Supplementary Note: Sequential mutations in a two-helix minibinder directed at Cse2/CasB

The target was the type I-E CRISPR-associated protein Cse2/CasB, from Bacteria.

Target sequence: MSNTHSPAEICKLWWGTCIAAETGGARQARAELRRAASVTDALGVSATHELNRRLVSAGFDLRKRWDGPDRLALIAVSLSHLTEDLGPSAAQRFGAGDPKALSGLRFNVLIRAKEPRQLMRPLARALRVTKGAANVRRLAADLYWWNDKTRTNWCFDYHGSTDAKPTPEETNA

Starting binder, the first reference: DHEEDEEEYEEEDESQRLREQRYEMENYLESFKELFESFLRNLSSGSEGVLEEFIEQLKALLQEFINFLKSILQ

Every structure and every outcome described here was computed by modelling, with no assay behind it, so statements about binding are predictions.

The first mutant carried tyrosine in place of Glu26, in the first helix of the binder, and proline in place of Glu53, in the second. It was predicted to engage the target as strongly as the reference did, and the reference was kept. Each mutation removed a negative charge, one for an aromatic ring and the other for a rigid, nonpolar residue. Neither the reference nor the mutant was placed on the target with any certainty, so no contact could be assigned to either position and the result remained unexplained.

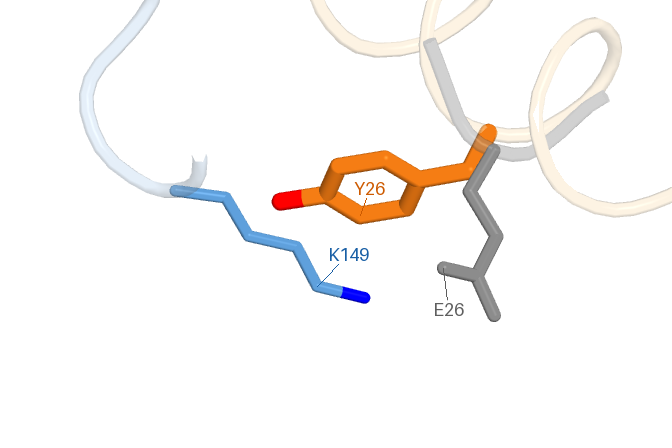
Close-up of tyrosine in place of Glu26, with the old side chain in gray, the new one in orange and target residue Lys149 in blue. Throughout, dashed lines are the polar contacts of just the one model drawn; the text follows the consensus of the predictions, so the two can differ.

The second mutant had lysine in place of Tyr23, in the first helix, and tyrosine in place of Glu64, in the second. Together these mutations were predicted to be unfavorable for binding, and they were dropped. Position 23 exchanged an aromatic ring for a flexible positive charge, while position 64 exchanged a negative charge for a ring. The placement of the binder was still unreliable, so the contacts could not show which change mattered.

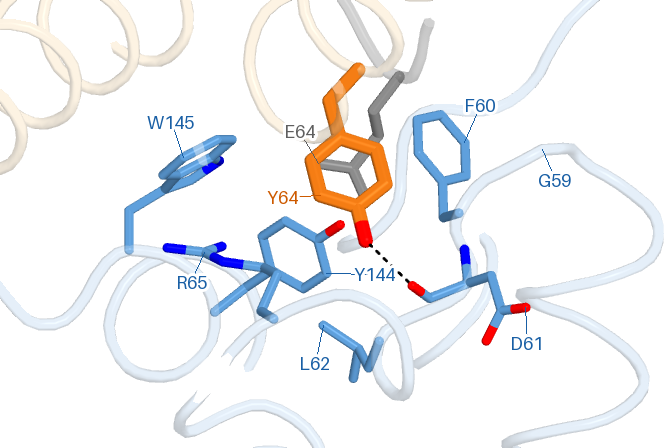
Close-up of tyrosine in place of Glu64, with target residues Gly59, Phe60, Asp61, Leu62, Arg65, Tyr144 and Trp145 drawn.

The next mutant had threonine in place of Glu20, in the first helix. It was predicted to show binding on par with the reference, which was retained. The mutation replaced a charged side chain with a smaller, neutral one. With no dependable model of the complex before or after, what Glu20 did at the interface could not be judged.

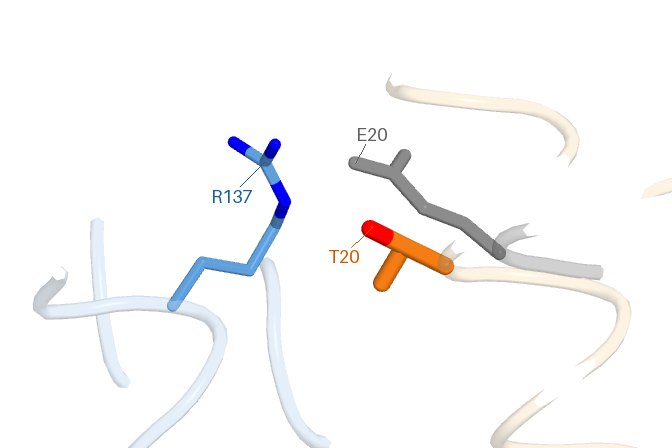
Close-up of threonine in place of Glu20, with target residue Arg137 drawn.

Arginine was then introduced in place of both Glu24 and Leu35, in the first helix. As far as binding the target was concerned, the pair was predicted to be detrimental, and the reference stood. The first mutation reversed a charge, and the second put a charge where a nonpolar side chain had been. Either could have been harmful, but the interface was not resolved well enough to tell them apart.

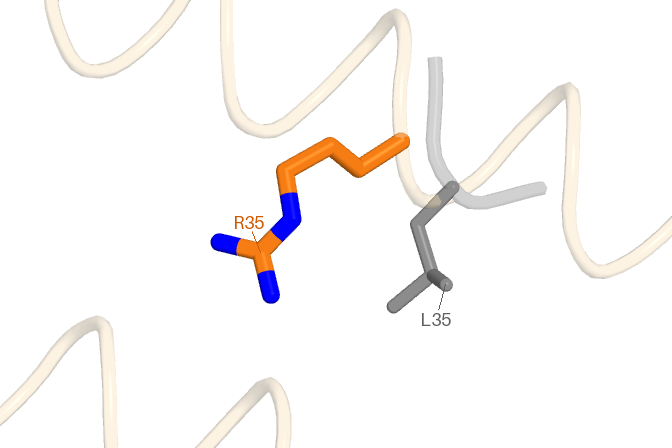
Close-up of arginine in place of Leu35, with the old binder laid onto the new pose and no target residue close enough to be drawn.

Next came methionine in place of Asn27, in the first helix. Versus the reference, this mutant was predicted to bind far better, and it became the new reference. Asn27 had no contact that could be assigned with confidence, whereas Met27 lay against target residues Trp145 and Lys149 in a pose that was now well defined. A plausible reason is that a flexible, nonpolar side chain suited the face of the tryptophan better than a polar amide. As the only mutation made, it could be credited with the gain.

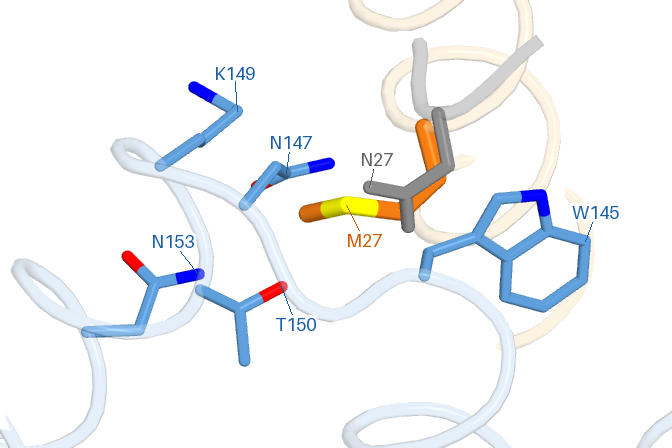
Close-up of methionine in place of Asn27, with target residues Trp145, Asn147, Lys149, Thr150 and Asn153 drawn.

On this background, tyrosine in place of Gln21 was combined with arginine in place of Ser38, both in the first helix. The double mutant was predicted to engage the target more strongly than the reference did, and both mutations were carried forward. Neither original residue had held a stable contact. Tyr21 came only marginally close to Ser6 and Arg137 of the target, while Arg38 rested against Trp66. In the second helix, Glu53 now also met Trp66 and Glu64 met Tyr144, although Ala60 lost its contact with Lys64. The longer arginine probably helped to cover Trp66, but the two mutations were not tested separately.

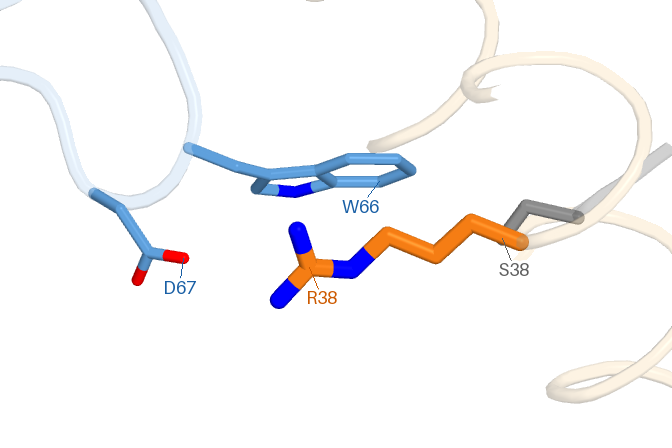
Close-up of arginine in place of Ser38, with target residues Trp66 and Asp67 drawn.

The following mutant had tryptophan in place of Tyr23. This mutation was predicted to be strongly unfavorable for binding, and it was rejected. Tyr23 had lain against Arg138 and Ala141 of the target and hydrogen-bonded to Asp142. Trp23 touched Ala141 and Trp145 instead, and the hydrogen bond was gone. The binder also shifted: Glu20 and Glu24 lost their contacts with Arg137, Glu24 lost its hydrogen bond to Ser6, and Glu30 came near Asp148, a residue of like charge. The bulkier ring probably did not fit the space that tyrosine had filled.

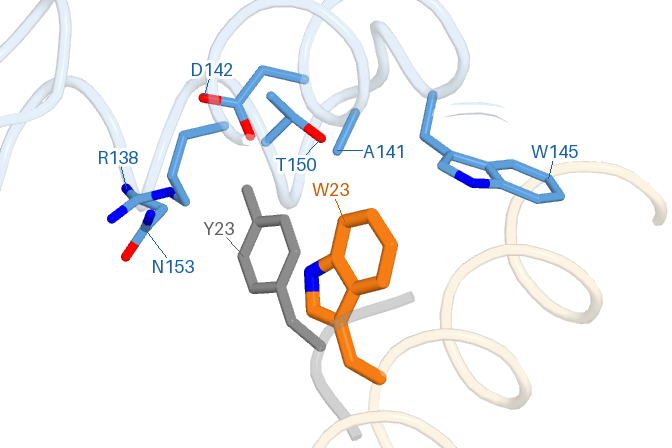
Close-up of tryptophan in place of Tyr23, with target residues Arg138, Ala141, Asp142, Trp145, Thr150 and Asn153 drawn.

Glutamine in place of Glu26 was then paired with tyrosine in place of Ser31, again in the first helix. The double mutant was predicted to bind the target less strongly than the reference, which was left unchanged. Glu26 had lain against Lys149 of the target, and the uncharged Gln26 kept only a trace of that contact. Tyr31 gained contact with Arg65 and Trp66, where Ser31 had made only slight contact with Arg65 and Trp145. Glu34 also reached Trp66, but Glu53 lost both its hydrogen bond to that residue and its packing there. The new ring may have competed with Glu53 for Trp66, though the weakened contact at position 26 could equally have contributed.

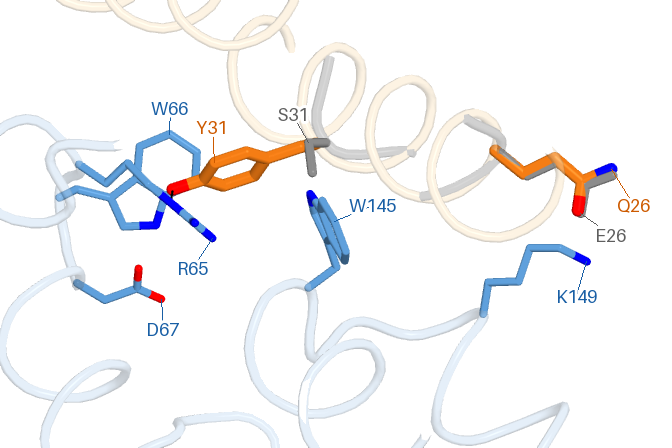
Close-up of tyrosine in place of Ser31 and glutamine in place of Glu26, with target residues Arg65, Trp66, Asp67, Trp145 and Lys149 drawn.

The next pair was aspartate in place of Glu20 and valine in place of Ser71, the latter in the second helix. As far as binding the target was concerned, the pair was predicted to be beneficial, and both mutations entered the reference. Asp20 preserved the salt bridge to Arg137 that Glu20 had made. Val71 kept the contacts of Ser71 with Thr4 and His5 and added Asn3. Elsewhere, Tyr21 gained a hydrogen bond and packing with Glu9 of the target, while Phe68 lost contact with Phe60. The larger, nonpolar valine may have covered the target's N-terminal loop better, but the share of each mutation was not resolved.

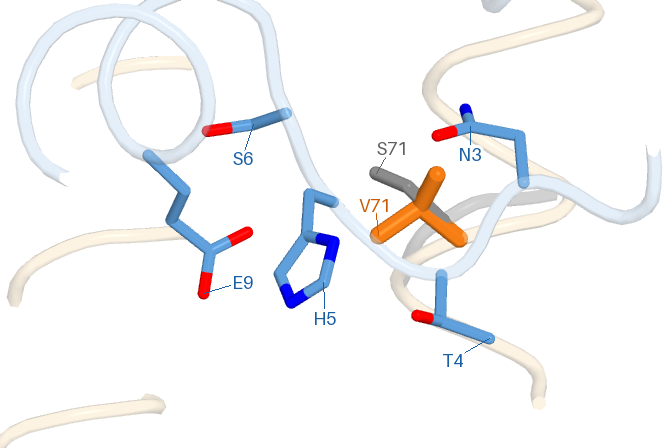
Close-up of valine in place of Ser71, with target residues Asn3, Thr4, His5, Ser6 and Glu9 drawn.

Proline was then tried in place of Glu24. Versus the reference, this mutant was predicted to bind far worse, and it was discarded. Glu24 had hydrogen-bonded to Ser6, formed a salt bridge with Arg137 and lain against Trp145. Pro24 kept only the last of these. Asp20 lost its contacts with Arg137 as well, and Tyr21 lost its hydrogen bond to Glu9. The missing negative charge offers a likely reason, although proline also tends to disrupt helices, and this mutant could not separate the two effects.

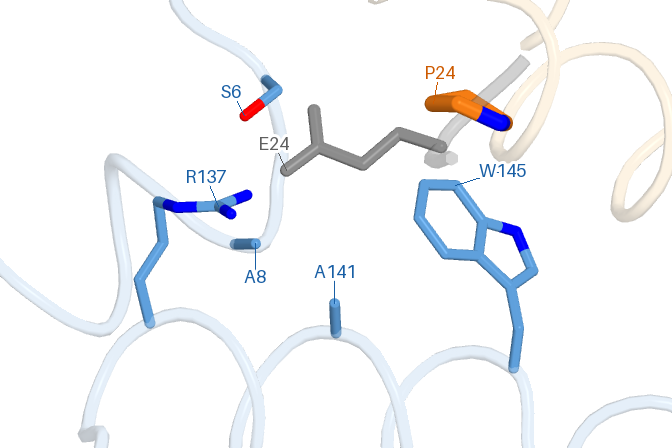
Close-up of proline in place of Glu24, with target residues Ser6, Ala8, Arg137, Ala141 and Trp145 drawn.

Aspartate in place of Tyr21 followed. This mutant was predicted to engage the target as strongly as the reference did, so the reference kept its tyrosine. Tyr21 had packed against Glu9 and hydrogen-bonded to it, whereas Asp21 formed a salt bridge with Arg137. Phe68 regained Phe60, and Tyr23 lost a hydrogen bond to Asn153. One favorable interaction seems to have been exchanged for another.

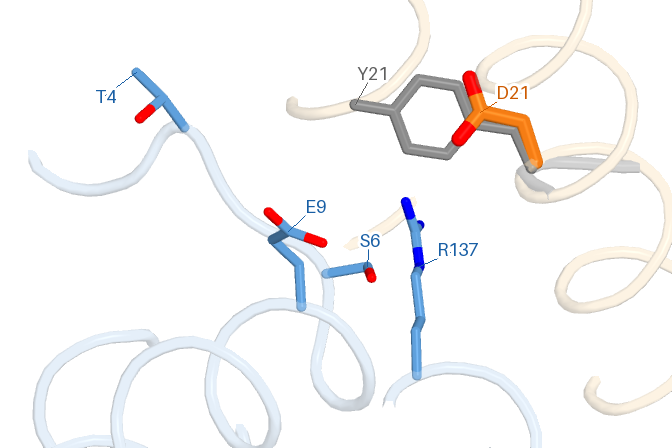
Close-up of aspartate in place of Tyr21, with target residues Thr4, Ser6, Glu9 and Arg137 drawn.

Phenylalanine was next placed at both Tyr23 and Leu35. The pair was predicted to be unfavorable for binding and was not kept. Phe23 still lay against Arg138 but lost contact with Ala141 and both hydrogen bonds, to Asp142 and Asn153. Phe35 stayed against Trp66, as Leu35 had. The missing hydroxyl at position 23 is a reasonable explanation, but a contribution from Phe35 could not be excluded.

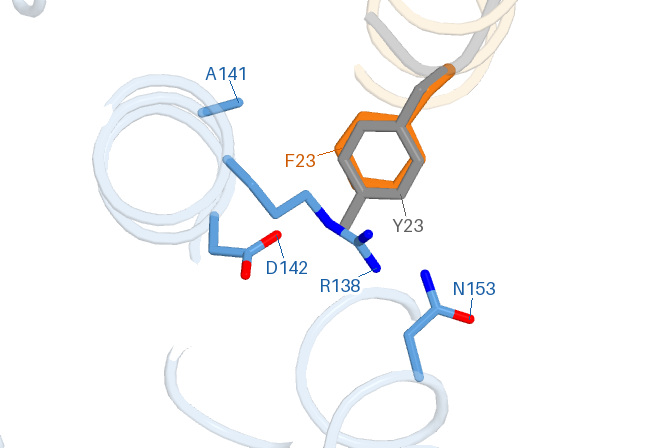
Close-up of phenylalanine in place of Tyr23, with target residues Arg138, Ala141, Asp142 and Asn153 drawn.

Two acids were then resized, with glutamate in place of Asp20 and aspartate in place of Glu24. The mutant was predicted to show binding on par with the reference, which remained in use. Both new side chains kept their salt bridges with Arg137, and Asp24 also kept Ser6 and Trp145. Glu20 came close to Glu9, a like charge, while Tyr23 gained a hydrogen bond to Arg138. Retaining the negative charges probably mattered more than their exact reach.

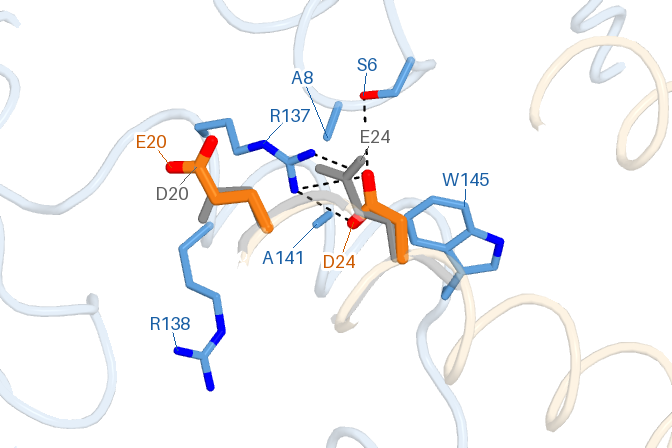
Close-up of aspartate in place of Glu24 and glutamate in place of Asp20, with target residues Ser6, Ala8, Arg137, Arg138, Ala141 and Trp145 drawn.

Aspartate in place of Glu34 was combined with methionine in place of Leu35. As far as binding the target was concerned, the pair was predicted to be neutral, and the reference did not change. The shorter Asp34 made less contact with Asn147 than Glu34 had, while Met35 remained against Trp66. Tyr21 lost its packing on Glu9, and Tyr23 its hydrogen bond to Asn153. Both leucine and methionine are nonpolar, which probably explains why Trp66 stayed covered.

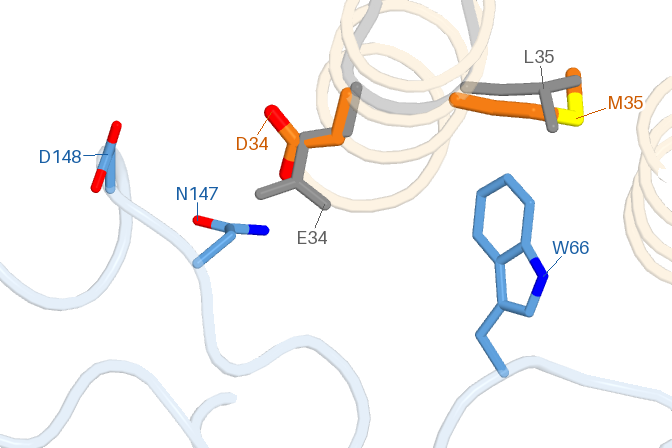
Close-up of aspartate in place of Glu34 and methionine in place of Leu35, with target residues Trp66, Asn147 and Asp148 drawn.

Phenylalanine in place of Glu24 was tested together with aspartate in place of Glu34. Versus the reference, this mutant was predicted to bind far worse, and neither mutation was retained. Phe24 touched Ser6 and Trp145 but could form neither the hydrogen bond to Ser6 nor the salt bridge with Arg137. Asp34 again had only slight contact with Asn147. Tyr21 lost Glu9, and a new salt bridge between Arg38 and Asp67 did not compensate. The lost charge at position 24 is the likelier cause, since Asp34 had been tolerated alongside Met35, but the pair was not separated.

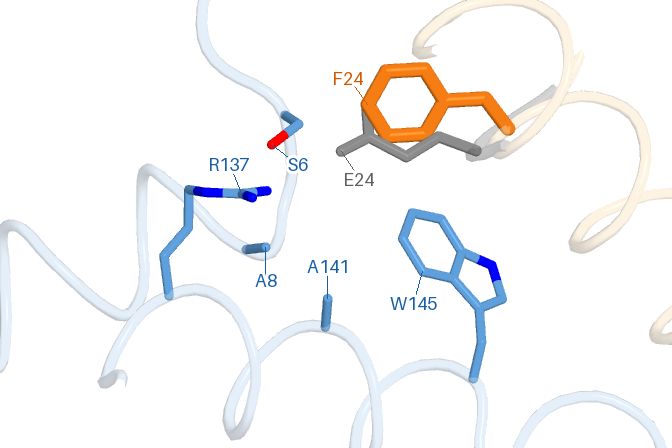
Close-up of phenylalanine in place of Glu24, with target residues Ser6, Ala8, Arg137, Ala141 and Trp145 drawn.

Phenylalanine in place of Tyr28, in the first helix, was paired with leucine in place of Phe68, in the second. This mutant was predicted to engage the target less strongly than the reference did, and the reference was kept. Phe28 still lay against Trp145, and Leu68 against Ser6, just as the original residues had. Glu24 gained contacts with Ala8 and Ala141, whereas Tyr23 lost Asn153 and Leu35 lost Trp66. These mixed changes did not clearly account for the decline.

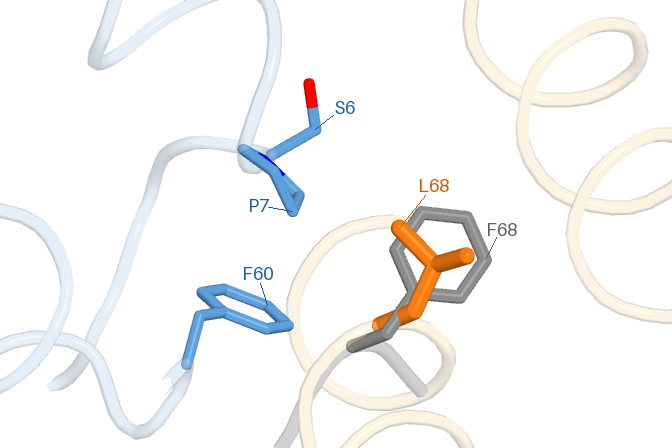
Close-up of leucine in place of Phe68, with target residues Ser6, Pro7 and Phe60 drawn.

The best design overall was therefore the reference with Asp20, Tyr21, Met27, Arg38 and Val71, predicted to bind far better than the starting binder.

Final binder: DHEEDEEEYEEEDESQRLRDYRYEMEMYLESFKELFERFLRNLSSGSEGVLEEFIEQLKALLQEFINFLKVILQ

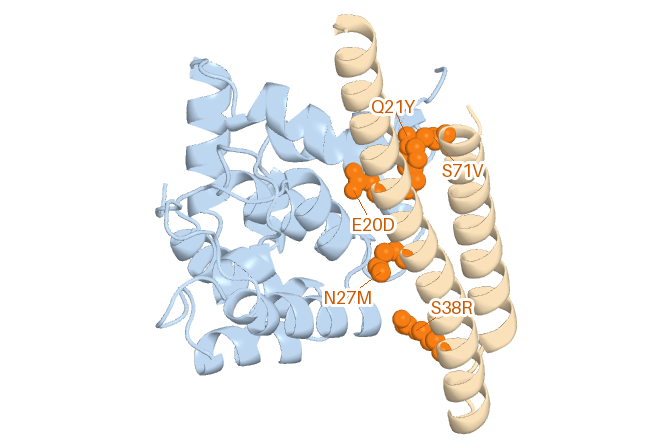
The whole final complex, with the target in pale blue, the binder in pale orange and the side chains that differ from the start as orange spheres.

The predictions favored a binder whose first helix presents acids to Arg137 of the target and a nonpolar side chain to Trp145. Position 24 called for glutamate or aspartate. Proline was strongly disfavored there, as was phenylalanine in a paired test. Either acid also served at position 20. Methionine at 27 was the best-supported gain, having been tested alone. Tyrosine was preferred at 23, where its ring and hydroxyl met Arg138, Ala141, Asp142 and Asn153: tryptophan alone was predicted to be much worse, and lysine and phenylalanine were predicted to be worse in pairs. Position 21 accepted tyrosine or aspartate.

Around Trp66, the predictions favored a nonpolar residue at 35, where leucine or methionine sufficed, with Arg38 beside it and the polar Glu53 and Gln57 approaching from the second helix. Glu64, near Arg65 and Tyr144, and Val71, against the N-terminal loop, completed the surface. The benefits of Arg38 and Val71 were seen only in combination with other mutations, so they remain less certain. The main things to avoid were losing the acid at 24, enlarging the side chain at 23 and, more tentatively, adding a bulky ring at 31 close to Trp66.